Biochemist: A lone tryptophan sits on a strand at this site, beside a stretch of largely hydrophobic helical surface. It belongs to a mammalian cell entry protein from Mycobacterium, possibly just one domain of it.

The target sequence is MRPRWLRRPGRTGLAAMAAAVVGCGSLGASGYLVWHHRTVAHQQQRAAEFAAAARQGAITLMSIDATKAREDVQRIIDSTTGAFKGGMLIAADDLVQSVEQSRVSTKATVQGVAVQSMTDDSAVVLVAARAEVANPEANPGPNSGKETLAPRSWRIVMTLQRDGGQLKVAKVEALP

The starting design, a 64-residue minibinder, is EKEYKMSYEDFKSFKTFFAMLAGFKLVREYKGDGDYIVYEFENDNKTLYFYYNEDTQTFKFELV

Computed backbone of the complex, before any changes:
């Protein structure tokens, strides 16, 4: 009573094979999409980590209170690594004295960051920052035209490296 | 009269850092005596000099 082709698994078997192909294709496509999304999310998370570290590093490097110069210079040194840290350590005492004698204080904010390149343990980050410089000797006499601190804009290229599980500043260069 | 040993690339980072910290602006760069390159920075009140010697890879600085 089967006038047709005697083929293989019959009609139920053919439908089962078609359902299996559709099911496997759907699972494969779903697995690929999940894997791809997770890979992109990990890269975005690393870039955000480097951007946050660059923001904090710039604030640390550009913020100093002349009345706490030794403490602030030490905090700056602790945020650095590599040969840059070595240079800072060698000149630390003279840097502290220079800041104390100048009586200049700076306070920085970060306007923006952009990760240029990264590896697992390092990054090059562009940072746009503004610094306000306070100098108590800038206000002579009563009722003279007092100048508020004029903000100065900096565009810097910051190199970060992981040191002891923390991201630290290895190099800094100013852009024109 | 302290001199510090530092490669030129590291000196550039240190010089840049110091200028950022104290609001100094580079106003002149020239050759000085004794094979020093002189970097002169100014802010509202003070002048900062960096002297770099390429042959010895040393620098010194002075706040006036």
């Amino acid at each position: 009573m089967r006038p047709r082709w005697l083929r293989r698994p019959g009609r139920t078997g053919l439908a089962a094979m078609a359902a299996a192909v559709v099911g496997c294709g759907s699972l494969g496509a779903s697995g690929y999409l999940v894997w791809h999304h997770r890979t992109v999310a990990h890269q975005q998370q690393r870039a955000a980590e480097f951007a946050a570290a660059a923001r904090q590093g710039a604030i640390t490097l550009m913020s100093i209170d002349a009345t706490k110069a030794r403490e602030d210079v030490q905090r700056i040194i602790d945020s650095t690594t590599g040969a840059f840290k070595g240079g800072m350590l060698i000149a630390a005492d003279d840097l502290v004295q220079s800041v104390e004698q100048s009586r200049v204080s700076t306070k920085a904010t970060v306007q923006g960051v952009a990760v240029q390149s990264m590896t697992d343990d390092s990054a090059v980050v562009l940072v746009a920052a503004r610094a306000e410089v306070a100098n108590p000797e800038a206000n002579p006499g009563p009722n003279s035209g007092k100048e508020t601190l004029a903000p100065r804009s900096w565009r810097i290229v910051m190199t970060l490296q992981r040191d002891g599980g923390q991201l630290k500043v290895a190099k800094v260069e100013a852009l024109p | 009269e302290k001199e510090y040993k530092m490669s030129y690339e590291d000196f550039k980072s240190f010089k840049t850092f110091f200028a950022m910290l104290a609001g100094f602006k580079l106003v002149r760069e020239y050759k000085g005596d004794g094979d020093y390159i002189v970097y002169e920075f100014e802010n509202d009140n003070k002048t900062l000099y960096f002297y770099y010697n390429e042959d010895t890879q040393t620098f010194k600085f002075e706040l006036v």

How do they fit together?

Structural biologist: Every structure and binding verdict here comes from computation, with no measurement behind it. The binder's helix lays F14, F17 and F18 against target residues including F84, M88 and L95, while its M20 meets that tryptophan, W154. Around them lie the target's charged D94, R152, K171 and E173.

Biochemist: The first step is D10→T, in the binder's helix. Is its predicted effect on affinity enhancing, neutral or detrimental?

Structural biologist: Enhancing. Aspartate rests against the target's A83, whereas threonine only grazes A83, F84 and G87. That patch offers no positive partner, so removing a charge may help, though the contacts alone don't show why. Elsewhere, the binder's L21 picks up the target's M62, while its F18 loses S98 and its N45 loses a hydrogen bond to N135. This becomes the template, the design that further mutations build on.

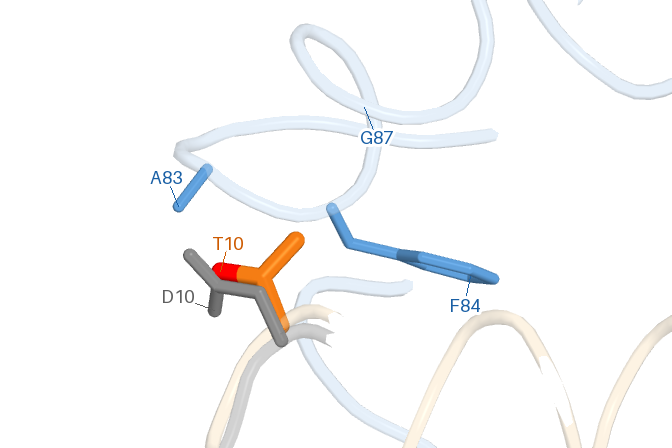
D10→T beside target A83, F84 and G87, with the old side chain gray, the new one orange and target residues blue. Throughout, dashed lines are the polar contacts of just the one model drawn; the text follows the consensus of the predictions, so the two can differ.

Biochemist: Is the M20→R variant predicted to bind more tightly than the template?

Structural biologist: No, less tightly. Methionine reaches from the helix to the target's M62, W154, I156 and V172, and arginine keeps only W154. A charged tip is probably a poor match for that greasy surface. New contacts from binder F61 to target D94 and binder L63 to target S98 don't make up for it, and M20 stays.

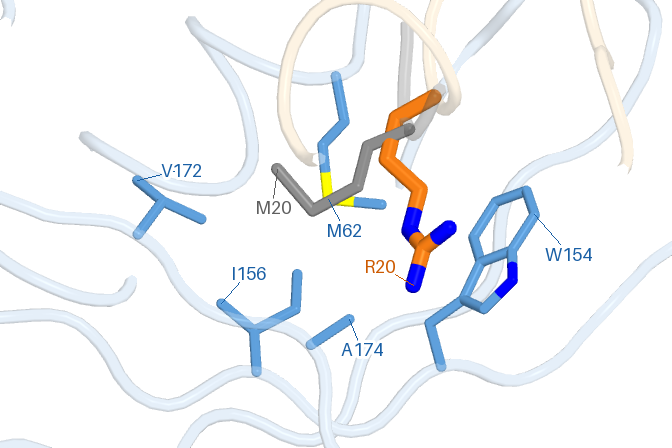
M20→R with target M62, W154, I156, V172 and A174.

Biochemist: Going by the predictions, would I regret ordering A22→L?

Structural biologist: No, it should improve binding. Alanine, also in the helix, hardly reaches the target's T106 and V133. Leucine settles against V99 and V104, plausibly covering hydrophobic surface that a methyl group leaves open. A salt bridge from binder K12 to target E173 drops out, but the template now takes L22 alongside T10.

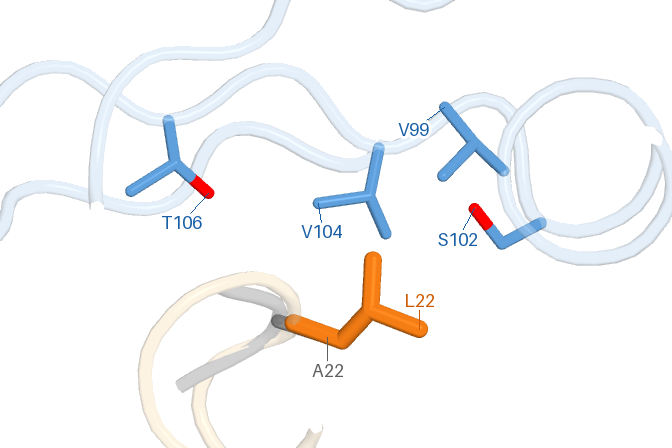
A22→L with target V99, S102, V104 and T106.

Biochemist: How would you classify the modelled effect of L21→F, next door?

Structural biologist: Detrimental. Leucine nestles against the target's M62, I64 and I76. Phenylalanine keeps I64 and the backbone hydrogen bond to T106, but trades M62 and I76 for L95 and V99, and the binder's L22 loses V104. Both side chains are hydrophobic, so I suspect shape: the flat ring fits differently and disturbs its neighbour. We keep leucine.

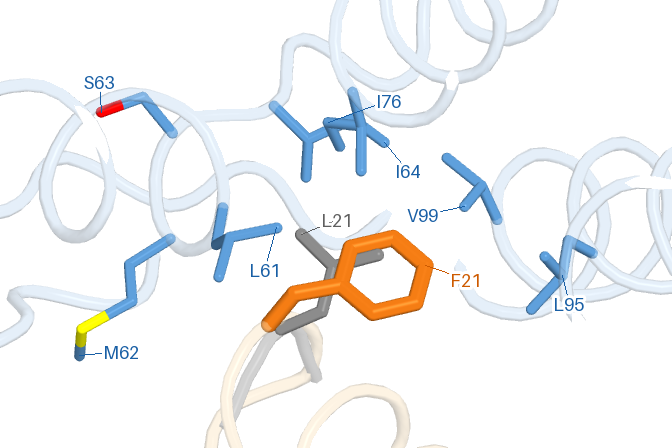
L21→F among target M62, I64, I76, L95 and V99.

Biochemist: Does E9→A give tighter computed binding than the template?

Structural biologist: No, about as tight. In the template this helix glutamate only brushes the target's K171, and alanine has no lasting contact. An exposed charge pair often contributes little, since water competes for both partners. The template is unchanged.

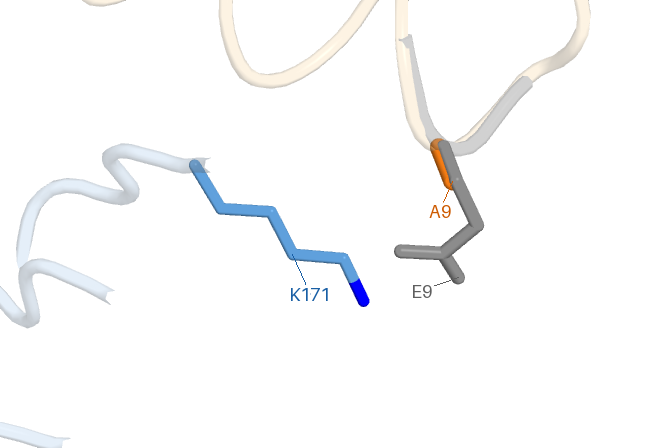
E9→A near target K171.

Biochemist: Would L26→I be a regrettable order?

Structural biologist: Not really; predicted binding is about the same. Neither side chain on this second strand holds a contact with the target. The binder's K12 regains its bridge to E173, while its T10 loses A83 and its L22 loses V104, with no net effect. L26 remains.

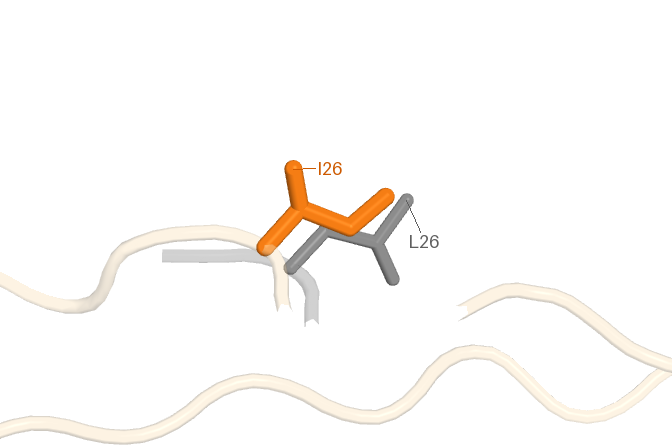
L26→I, with no target residue close enough to draw.

Biochemist: What about K25→E + F61→K: enhancing, neutral or detrimental?

Structural biologist: Enhancing, by prediction. On the binder's second strand, K25 puts a positive charge against the target's R152; glutamate still lies against that arginine and forms a salt bridge with it. On the fifth strand, F61 rests on the target's D94, and lysine makes a salt bridge there instead. The binder's D44 also pairs with R152, though its Y4 loses a hydrogen bond to D94 and its T10 slips off A83. Better charge matching is the likely reason, but the mutations come together, so neither can be credited alone. Both enter the template.

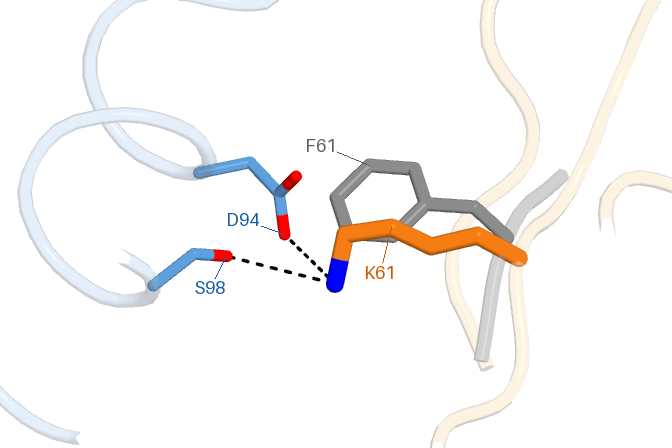
F61→K with target D94 and S98.

Biochemist: Is M20→I expected to bind more tightly than this new template?

Structural biologist: No, about equally. Isoleucine keeps the target's M62 and W154 and loses I156. Unlike arginine, it preserves the position's hydrophobic character, which may be what counts. With nothing gained, methionine stays.

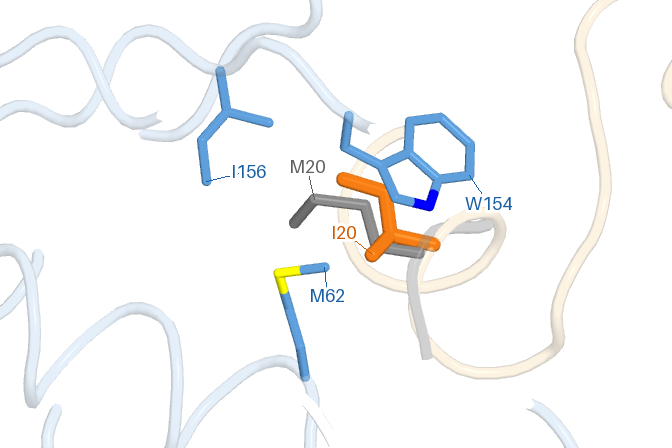
M20→I with target M62, W154 and I156.

Biochemist: Would I be sorry to have ordered K46→R?

Structural biologist: Not really; modelled binding hardly moves. It exchanges one positive side chain for another in a binder loop, and neither engages the target steadily. It isn't carried forward.

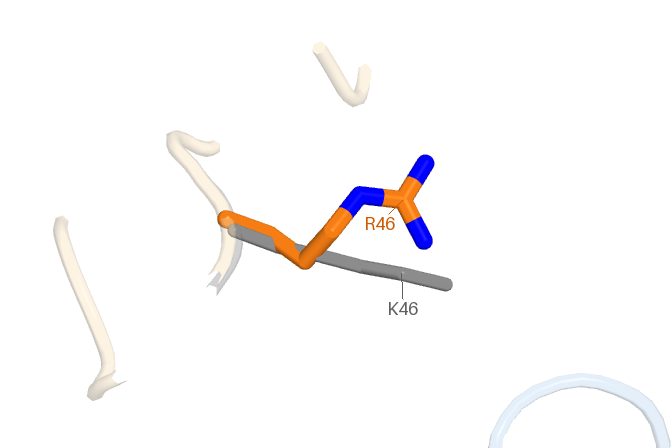
K46→R, with no target residue near enough to show.

Biochemist: Which class does N43→S fall into?

Structural biologist: Neutral, as computed. This loop asparagine just skims the target's R152, and the shorter serine makes no stable contact. The binder's E25 also stops packing against R152, apparently at little cost. The template keeps N43.

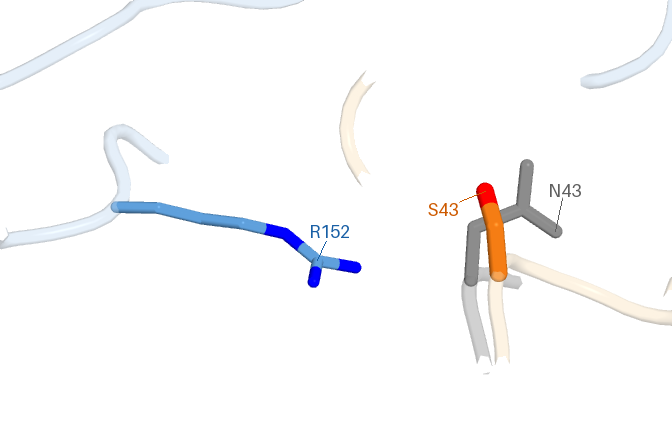
N43→S near target R152.

Biochemist: Does M20→I + K46→R beat the template for predicted tightness?

Structural biologist: No, it's about level. Here isoleucine touches the target's M62, W154 and I156, just as methionine does, and the loop arginine still has no steady partner. The binder's D44 loses its bridge to R152, which suggests that pairing is dispensable. Neither mutation is kept.

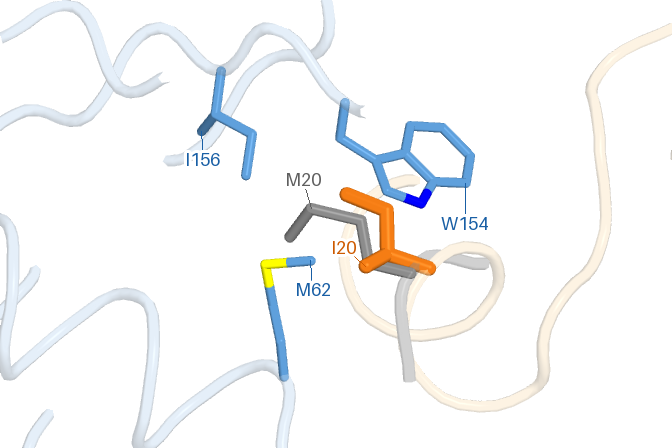
M20→I, from the variant also carrying K46→R, with target M62, W154 and I156.

Biochemist: Any reason to regret ordering M20→I + N43→S?

Structural biologist: Not really; expected binding is essentially unchanged. Isoleucine again covers the same hydrophobic patch, and serine skims the target's R152 as asparagine does. The salt bridge from binder E25 to R152 disappears without an evident penalty, so I wouldn't pin the earlier gain on that bond alone. The template stands.

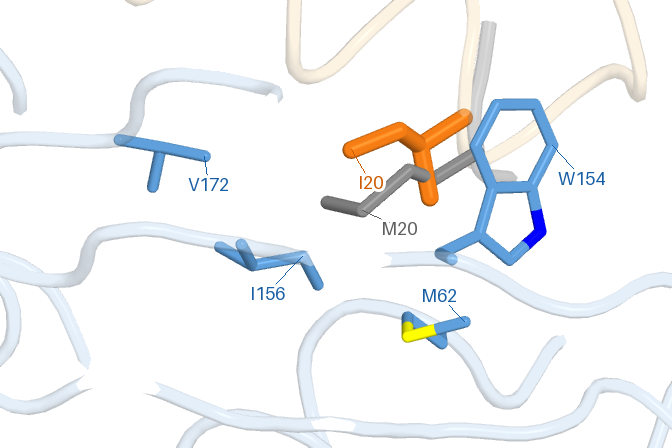
M20→I, from the variant also carrying N43→S, with target M62, W154, I156 and V172.

Biochemist: How do the predictions classify M20→R + F24→Y?

Structural biologist: Detrimental. Arginine keeps the target's W154 and hydrogen-bonds to the backbone of S153 and L175, but gives up M62 and I156 and brings its charge close to R152. In the binder's loop, F24 lightly touches W154, while tyrosine holds no contact. The whole binder shifts: its T10, K12 and F14 gain F84, E173 and G87 respectively, while its Y4 leaves D94 and its M6 leaves G87. M20→R is unfavorable by itself, so it may account for the drop; tyrosine's share is unknown. Both are left out.

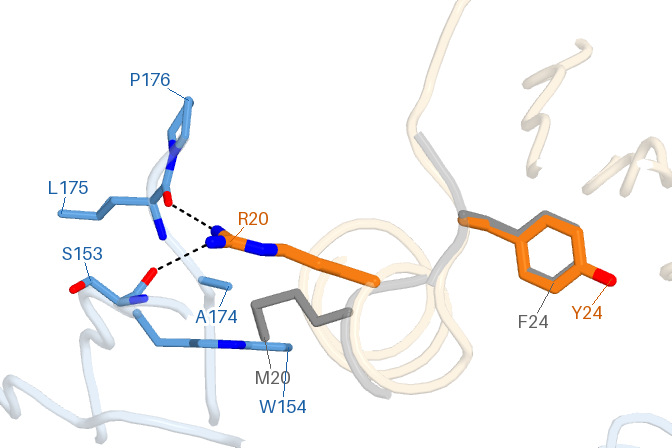
M20→R + F24→Y, with the old binder laid onto the new pose, near target S153, W154, A174, L175 and P176.

Biochemist: Is binding modelled to be tighter with N45→T?

Structural biologist: No, much the same. This loop asparagine's starting hydrogen bond to the target's N135 is already absent from the template, and threonine finds no lasting partner either. N45 stays.

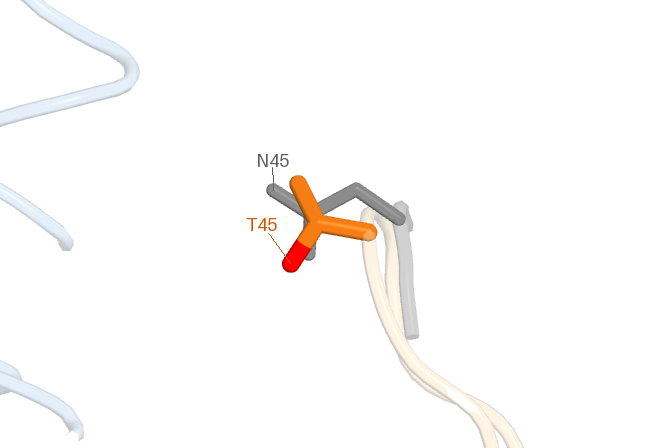
N45→T, with no target residue within drawing range.

Biochemist: Is T10→W an order I'd regret?

Structural biologist: Probably; predicted binding gets worse. Threonine sits lightly by the target's A83, F84 and G87, while tryptophan presses on A83, G86 and I90. The binder's M6 gains I90 too, but its L21 exchanges I76 for L95. The bulky ring may nudge the helix and disturb packing farther along, so more contact at one spot needn't help. Threonine is retained.

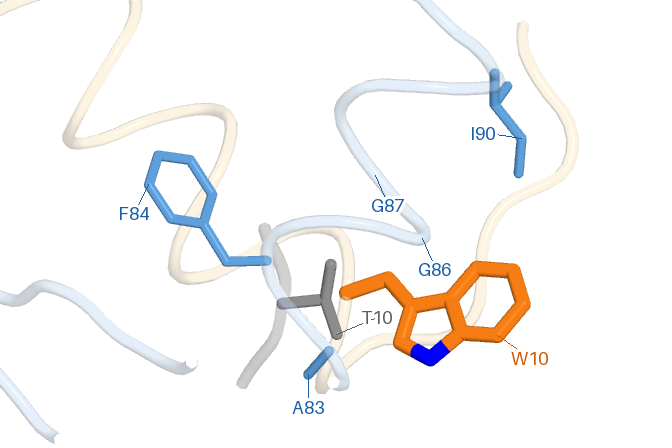
T10→W with target A83, F84, G86, G87 and I90.

Biochemist: And the computed effect of L21→F + E25→Q?

Structural biologist: Detrimental. Phenylalanine again trades the target's M62 and I76 for L95 and V99, and this time the backbone hydrogen bond to T106 goes too. Glutamine gives up the packing and salt bridge with R152 for a hydrogen bond to the backbone of the target's S153, and the binder's F14 gains L95. L21→F already does poorly alone on an earlier template, so glutamine's contribution can't be separated. Neither is adopted.

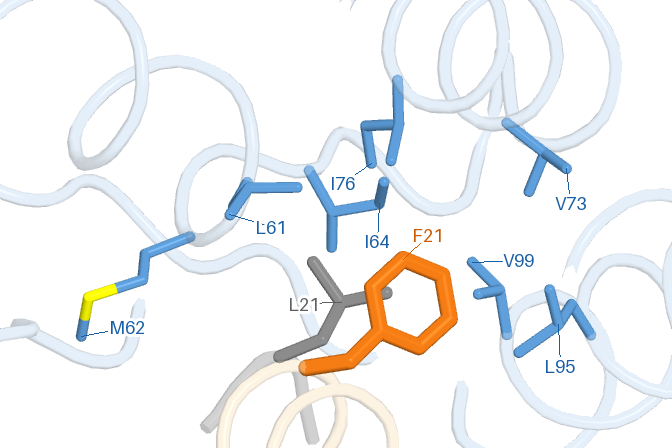
L21→F, from the variant also carrying E25→Q, with target M62, I64, I76, L95 and V99.

Biochemist: Which design comes out best overall?

Structural biologist: The one with D10→T + A22→L + K25→E + F61→K. Its predicted binding is far better than the starting design's, and its interface is modelled with confidence.

Its sequence is EKEYKMSYETFKSFKTFFAMLLGFELVREYKGDGDYIVYEFENDNKTLYFYYNEDTQTFKKELV

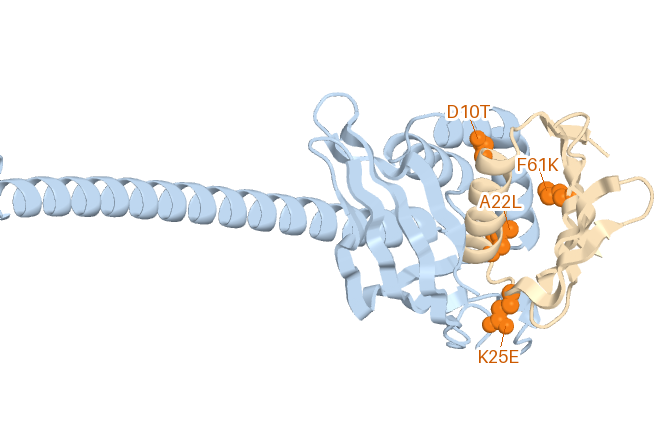
The whole final complex, with the target pale blue, the binder pale orange and side chains that differ from the start as orange spheres.

Biochemist: So what does this target want from a binder?

Structural biologist: The predictions favor a hydrophobic helix face with matched charges around it. The binder's F14, F17 and F18 cover the target's F84, M88, A91 and L95, supported by binder Y4, M6, S13 and T16, though none of these is varied here. Binder position 20 suits methionine or isoleucine against the target's M62 and W154, position 21 suits leucine against M62, I64 and I76, and position 22 suits leucine reaching V99 and V104. Position 10 does best with small, uncharged threonine. At the edges, glutamate at 25 facing the target's R152 and lysine at 61 facing its D94 are favored as a pair.

The substitutions tried at binder positions 9, 26, 43, 45 and 46 make little predicted difference. What the models argue against is arginine at 20, phenylalanine at 21, and either aspartate or bulky tryptophan at 10.